Substitutions in a minibinder against a Baekduia winged helix-turn-helix protein

The target is a winged helix-turn-helix domain-containing protein from Baekduia, possibly just one domain of it. Its sequence is: MKDLLNSHRRDTRMGEHEDVWSGPGSMLDPDFLSALGHPARLQALVLFEQRPASARELAALVDLSPSATLYHVRKLRDAGLIEQVDSRQRRAFVERVWRTSTTGWADVERMLTDVAARTP

The site is a largely hydrophobic surface formed by several helices and nearby loops, with polar and acidic residues among them. The starting binder has 77 residues in three helices: MSDEEKLFFLFVLQGVGIIALRRRPDNPEFLKVADYAIRLSREFLRRAKDVSEKDARDLRRFADELERLLEEARAAQ

Here is the predicted structure of the unmutated complex.
Amino acid sequence: MKDLLNSHRRDTRMGEHEDVWSGPGSMLDPDFLSALGHPARLQALVLFEQRPASARELAALVDLSPSATLYHVRKLRDAGLIEQVDSRQRRAFVERVWRTSTTGWADVERMLTDVAARTP
Amino acid sequence: MSDEEKLFFLFVLQGVGIIALRRRPDNPEFLKVADYAIRLSREFLRRAKDVSEKDARDLRRFADELERLLEEARAAQ
């Protein structure tokens, strides 16, 4: 029943969501979508929006290796969603401090406005 | 869309929603999208069969966070 009902559910509440599942054109920047579609990067954005933080601080939160954590931070940086705002000298290296980017989030606000216009 | 593609979209929508509500909790369009993201996430969790326990837990956790922010934003109206 469930699978057959899913294929028959043209008139369900979920059928009204197919435009959102297809994504509006303004949400289709591949680098942006690629950067956001992972739970570790979601946690990173929440942290970096809340306060400036390092990848080390993020790694403690997401329970990942330092290298896996740096991979996620680089993905967010390359998408323009976070920016370096400071650095900290450690014994053997310089630790970068990140926050969410104000410039990149203007595009996010436009995307949310478009999604809202299409939300039932 | 496959369950994997839906999961990807939902994580995107949750993340954007959380940031938007923290920055602009007075924007009614953002509240509407947040409510929608929560409802879609709850429905997906009820129906999806090919979602790992970790992904389901993460999706649920962030839906809970988004719901809390939405309640705070509505109370401040």

All structures and binding effects described here are computed, and none is measured. Each variant is built on the running best and compared with it.

The predicted outcome of p.Glu65Gln for engagement of the target is essentially no change. In binder helix 3, Glu65 has no stable contact, and the neutral glutamine only grazes target Val46 and Gln50. The starting design stays the running best.

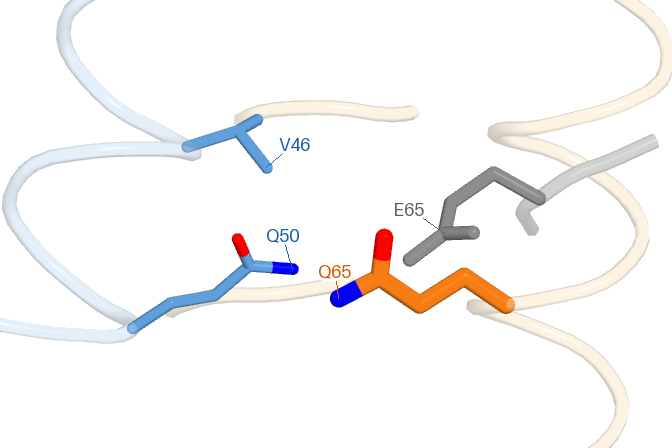
Binder p.Glu65Gln near target Val46 and Gln50, with the old side chain gray, the new one orange and target residues blue. Dashes in these pictures mark polar contacts in a single prediction; only those that persist from model to model count as bonds in the text.

Put simply, p.Leu13Ala/p.Tyr36Phe is expected to make the binder stick less tightly. Leu13 in helix 1 lightly touches target Val115, while Tyr36 in helix 2 rests on target Val20 and Thr119. The variant sheds hydrophobic bulk and a hydroxyl, but cannot be placed reliably on the target, so contacts cannot show which matters. It is dropped.

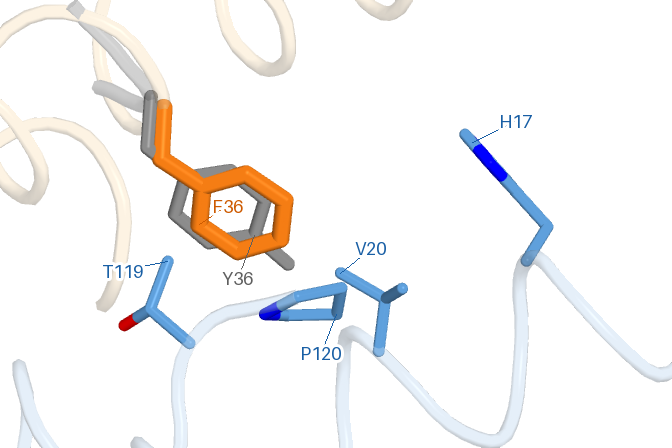
Binder p.Tyr36Phe with target His17, Val20, Thr119 and Pro120.

In the model, p.Ile19Tyr/p.Phe62Ile appears to have little effect on binding. Ile19 in helix 1 lies against target Leu45, Glu49 and Trp105. With the binder in a shifted pose, the larger tyrosine meets target Leu81, Trp105 and Val108 and hydrogen-bonds to the Ser101 backbone. In helix 3, Ile62 keeps the phenylalanine's contacts with target Leu42 and Gln43. Gains and losses elsewhere may cancel, and neither substitution is kept.

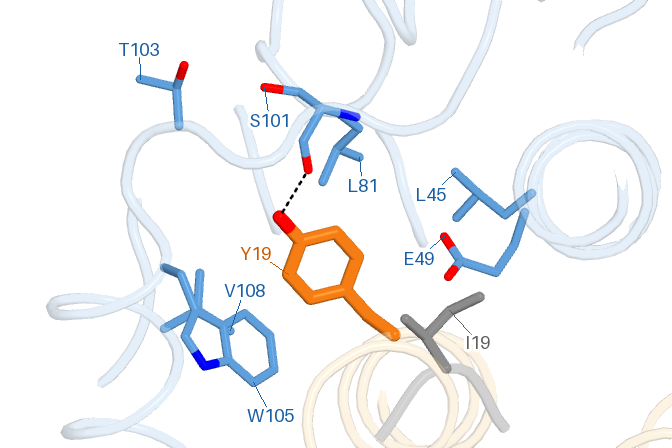
Binder p.Ile19Tyr with target Leu45, Glu49, Leu81, Ser101, Trp105 and Val108.

Introducing p.Arg24Lys/p.Glu65Gln raises the binder's predicted affinity. In the loop after helix 1, Arg24 hardly reaches target Glu109, whereas lysine forms a salt bridge with it. Binder Gln65 only brushes target Val46. Since p.Glu65Gln alone makes no difference, the new charge pair is the likely source of the gain. Both substitutions enter the running best.

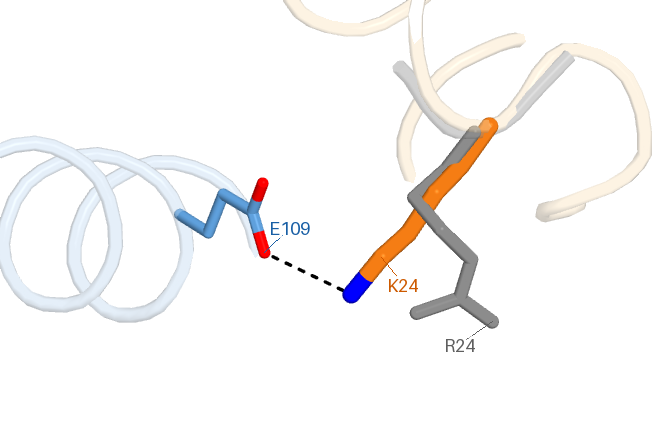
Binder p.Arg24Lys with target Glu109.

Set against the running best, the p.Arg23Asn/p.Lys24Asn variant is predicted to bind far worse. Arg23, at the end of helix 1, forms a salt bridge with target Glu49, hydrogen-bonds to Thr100 and leans on Trp105, while binder Lys24 pairs with target Glu109. Short, neutral asparagines cannot make these salt bridges, a plausible cause, although the variant yields no trustworthy pose. It is discarded.

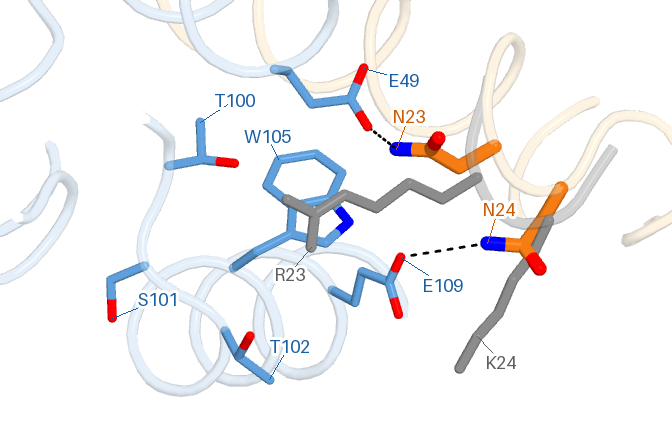
Binder p.Arg23Asn/p.Lys24Asn with target Glu49, Thr100, Trp105 and Glu109.

In the p.Leu10Phe/p.Phe62Val variant, the modelled interaction is weakened. Leu10 in helix 1 sits against target Trp21, and binder Phe62 against target Leu42 and Gln43, but neither replacement holds a lasting contact. Other binder residues also lose touch with target Val20 and Trp21. The ring may fit poorly or the valine may be too short, and neither is retained.

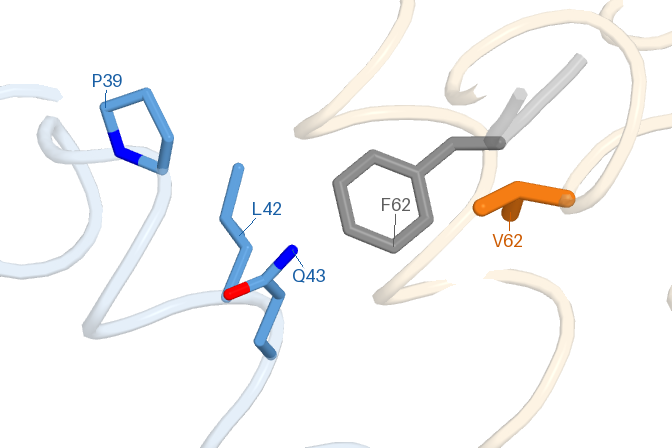
Binder p.Phe62Val with target Pro39, Leu42 and Gln43.

For p.Phe9Ile/p.Asp55Tyr, the computed outcome is no real change in engagement. Phe9 in helix 1 covers target Val20, Trp21 and Pro24, whereas isoleucine meets Gly25. In helix 3, Tyr55 reaches target Pro39, where aspartate had no steady partner. The packing seems rearranged without net benefit, and the running best stands.

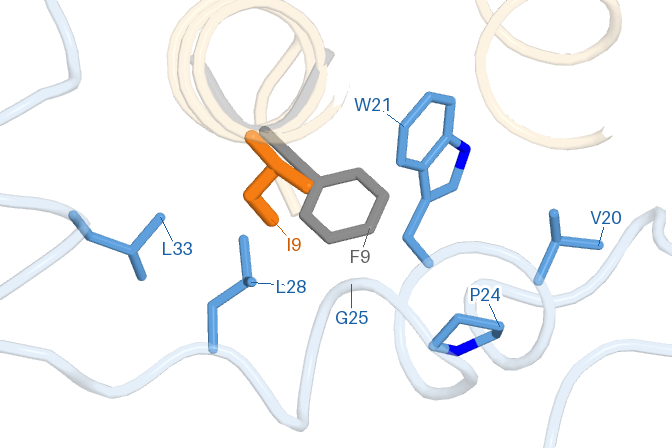
Binder p.Phe9Ile with target Val20, Trp21, Pro24 and Gly25.

In short, p.Phe62Leu is predicted to make the binder stick more tightly. Leucine gives up the ring's packing against target Leu42 and Gln43 and only skims Gln43 and Val46. However, binder Arg22 gains a salt bridge with target Glu49 and a hydrogen bond to its backbone, and binder Asp58 hydrogen-bonds to target Gln43. Leucine's shape may let these neighbors settle; smaller size may not suffice, as the paired variants carrying isoleucine or valine bring no gain. Leu62 is carried forward.

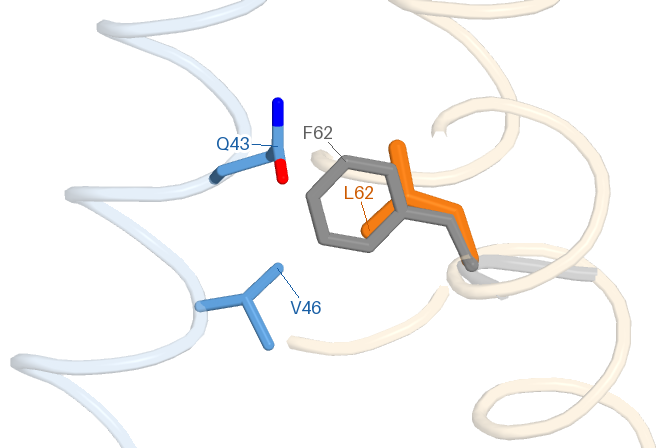
Binder p.Phe62Leu with target Gln43 and Val46, the old binder laid onto the new pose.

The p.Tyr36Arg substitution appears to impair predicted binding. In the running best, Tyr36 lies against target Thr119 and Pro120, and arginine keeps only Thr119. A flexible, charged chain probably covers this patch less well than an aromatic ring. Tyrosine stays.

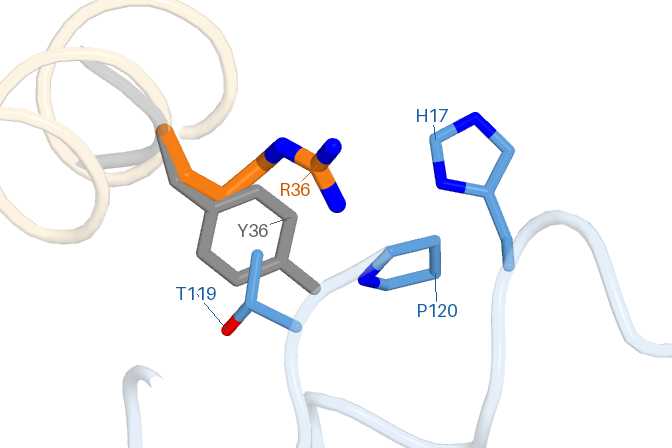
Binder p.Tyr36Arg with target His17, Thr119 and Pro120, the old binder laid onto the new pose.

Introducing p.Phe9Tyr keeps the expected affinity about where it is. Tyrosine preserves the ring's contacts with target Val20 and Trp21 and adds Pro24 and Met27. The wider footprint brings no clear advantage, and the variant is not adopted.

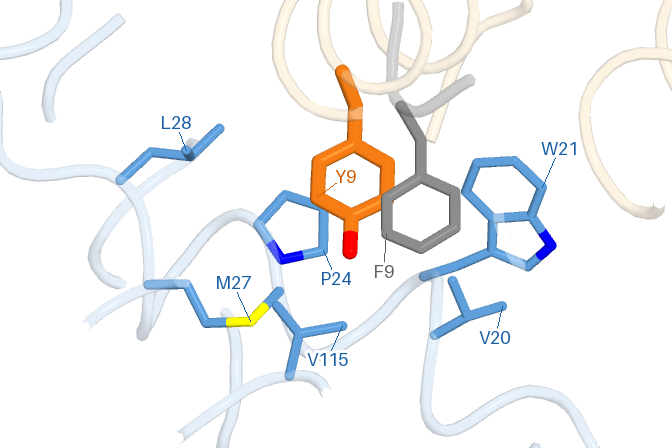
Binder p.Phe9Tyr with target Val20, Trp21, Pro24 and Met27.

Compared with the running best, the p.Val16Thr variant has far better predicted binding. Val16 in helix 1 nestles against target Val108 and Leu112, and threonine, similar in shape but with a hydroxyl replacing a methyl, keeps only Val108. No new hydrogen bond to the target appears, so the contacts do not explain this large gain. Thr16 joins the running best.

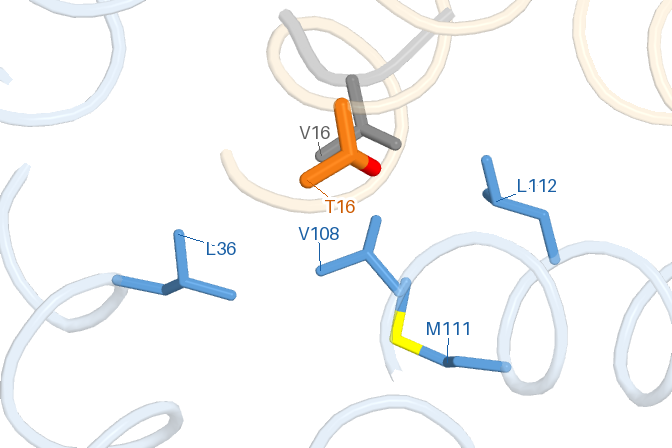
Binder p.Val16Thr with target Leu36, Val108, Met111 and Leu112.

In the p.Phe9Met variant, the computed interaction is preserved. Methionine retains target Trp21 and trades Val20 and Pro24 for Leu5, while binder Leu40 loses its own contact with Trp21. A flexible hydrophobic chain can apparently stand in for the ring, but the running best is unchanged.

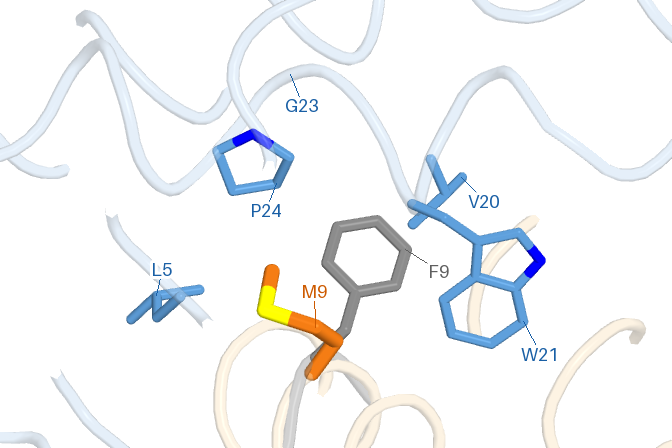
Binder p.Phe9Met with target Leu5, Val20, Trp21 and Pro24.

The outcome of p.Lys32Ile/p.Gln65Trp is a predicted loss of engagement. Lys32 in helix 2 donates hydrogen bonds to the target backbone at Ala116 and Thr119; isoleucine touches both residues, but its side chain cannot bond to them. Binder Trp65 presses on target Val46 and Gln50, which glutamine only grazes. Hydrogen bonds from helix 3 to target Val62 and Gln43 also disappear. The added packing seemingly fails to repay the polar losses, and the pair is dropped.

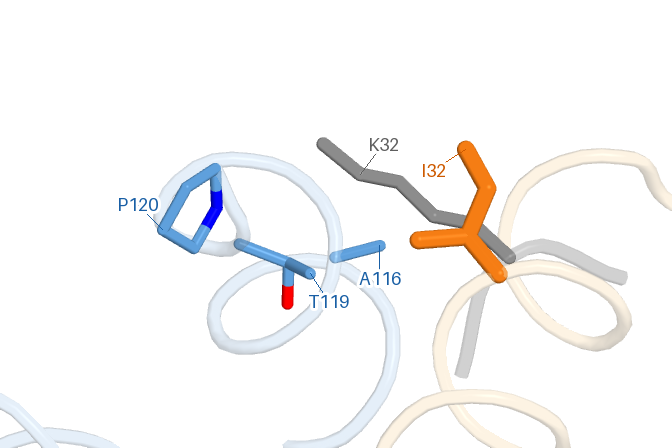
Binder p.Lys32Ile with target Ala116, Thr119 and Pro120.

Put simply, p.Lys6Tyr/p.Lys32Asn makes the modelled binder hold on less tightly. Lys6 in helix 1 lies along target Trp21, whereas tyrosine just brushes Met14. Binder Asn32, probably too short, loses the bonds to the target backbone, and packing on target Val20, Trp21 and Pro24 thins elsewhere. Either substitution could be responsible, and both lysines stay.

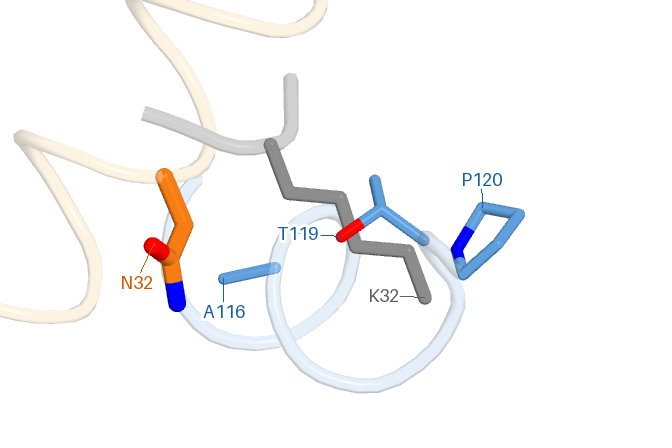
Binder p.Lys32Asn with target Ala116, Thr119 and Pro120.

The p.Phe11Glu/p.Asp58Asn pair appears to impair binding in the prediction. Phe11 in helix 1 rests on target Pro39, while glutamate makes only glancing contact with Pro39 and Leu42. In helix 3, Asn58 keeps the hydrogen bond to target Gln43 but loses the packing, and binder Lys54 releases the target Val62 backbone. A charge on a nonpolar patch is a plausible cost, though it is not tested alone. Neither substitution is kept.

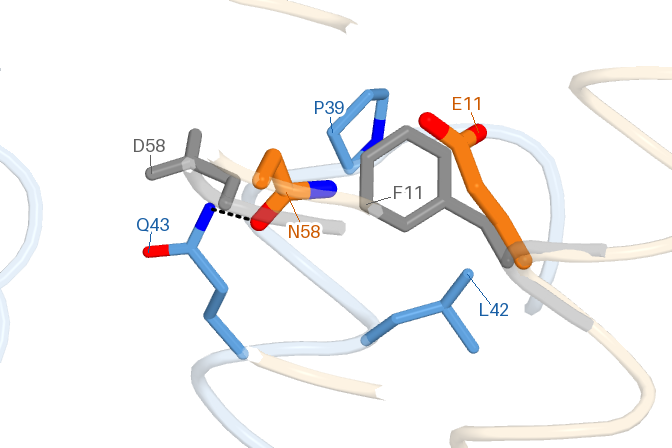
Binder p.Phe11Glu/p.Asp58Asn with target Pro39, Leu42 and Gln43.

Introducing p.Phe8Tyr/p.Phe9Tyr raises the computed affinity. In helix 1, Phe8 touches target Leu33 and Gly37, and Tyr8 keeps only Gly37. Binder Tyr9 retains target Trp21 and Pro24, exchanges Val20 for Gly23 and Met27, and hydrogen-bonds to Ser22. Binder Val12 also gains target Met27. The new bond may help, but p.Phe9Tyr alone is neutral in an earlier background, so the credit belongs to the pair. Both are kept.

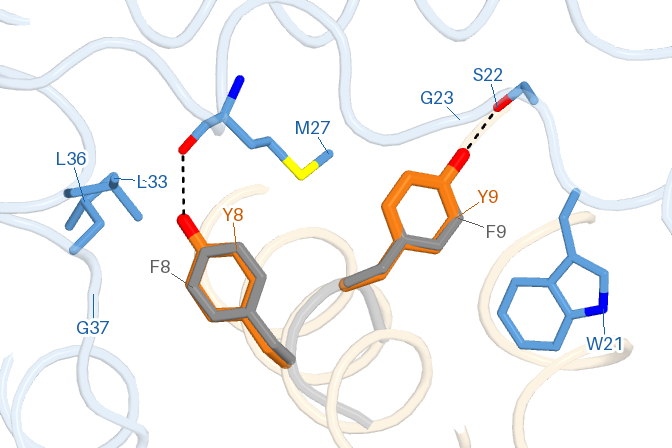
Binder p.Phe8Tyr/p.Phe9Tyr with target Trp21, Ser22, Gly23, Met27, Leu33 and Gly37.

The overall best design carries p.Phe8Tyr/p.Phe9Tyr/p.Val16Thr/p.Arg24Lys/p.Phe62Leu/p.Glu65Gln. It is predicted to bind far better than the start, with a confidently modelled interface. Its sequence is: MSDEEKLYYLFVLQGTGIIALRRKPDNPEFLKVADYAIRLSREFLRRAKDVSEKDARDLRRLADQLERLLEEARAAQ

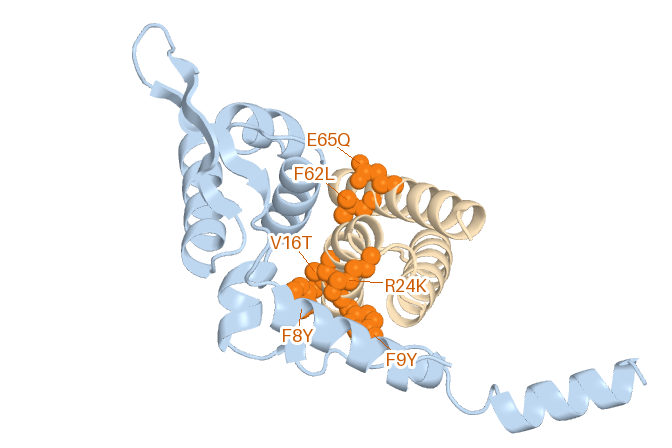
The final complex, with the target pale blue, the binder pale orange and side chains that differ from the start as orange spheres.

The predictions favor a binder that covers the target's nonpolar surface and surrounds that packing with polar contacts. On helix 1, this means threonine at 16, the largest gain, and tyrosines together at 8 and 9, although 9 tolerates other hydrophobic side chains. Binder Lys6 and Leu10 lie on target Trp21, and Phe11 on target Pro39. Long, positive side chains at binder positions 22 to 24 meet target Glu49 and Glu109, with lysine preferred at 24. The models also favor Lys32 for reaching the target backbone, tyrosine at 36 and leucine at 62, while 65 accepts glutamate or glutamine.

The predictions disfavor arginine at binder position 36. They also argue against removing the charges at 23 and 24, replacing Lys32, placing an acid at 11 or disturbing the side chains at 6 and 10, although each of these cautions rests on paired substitutions.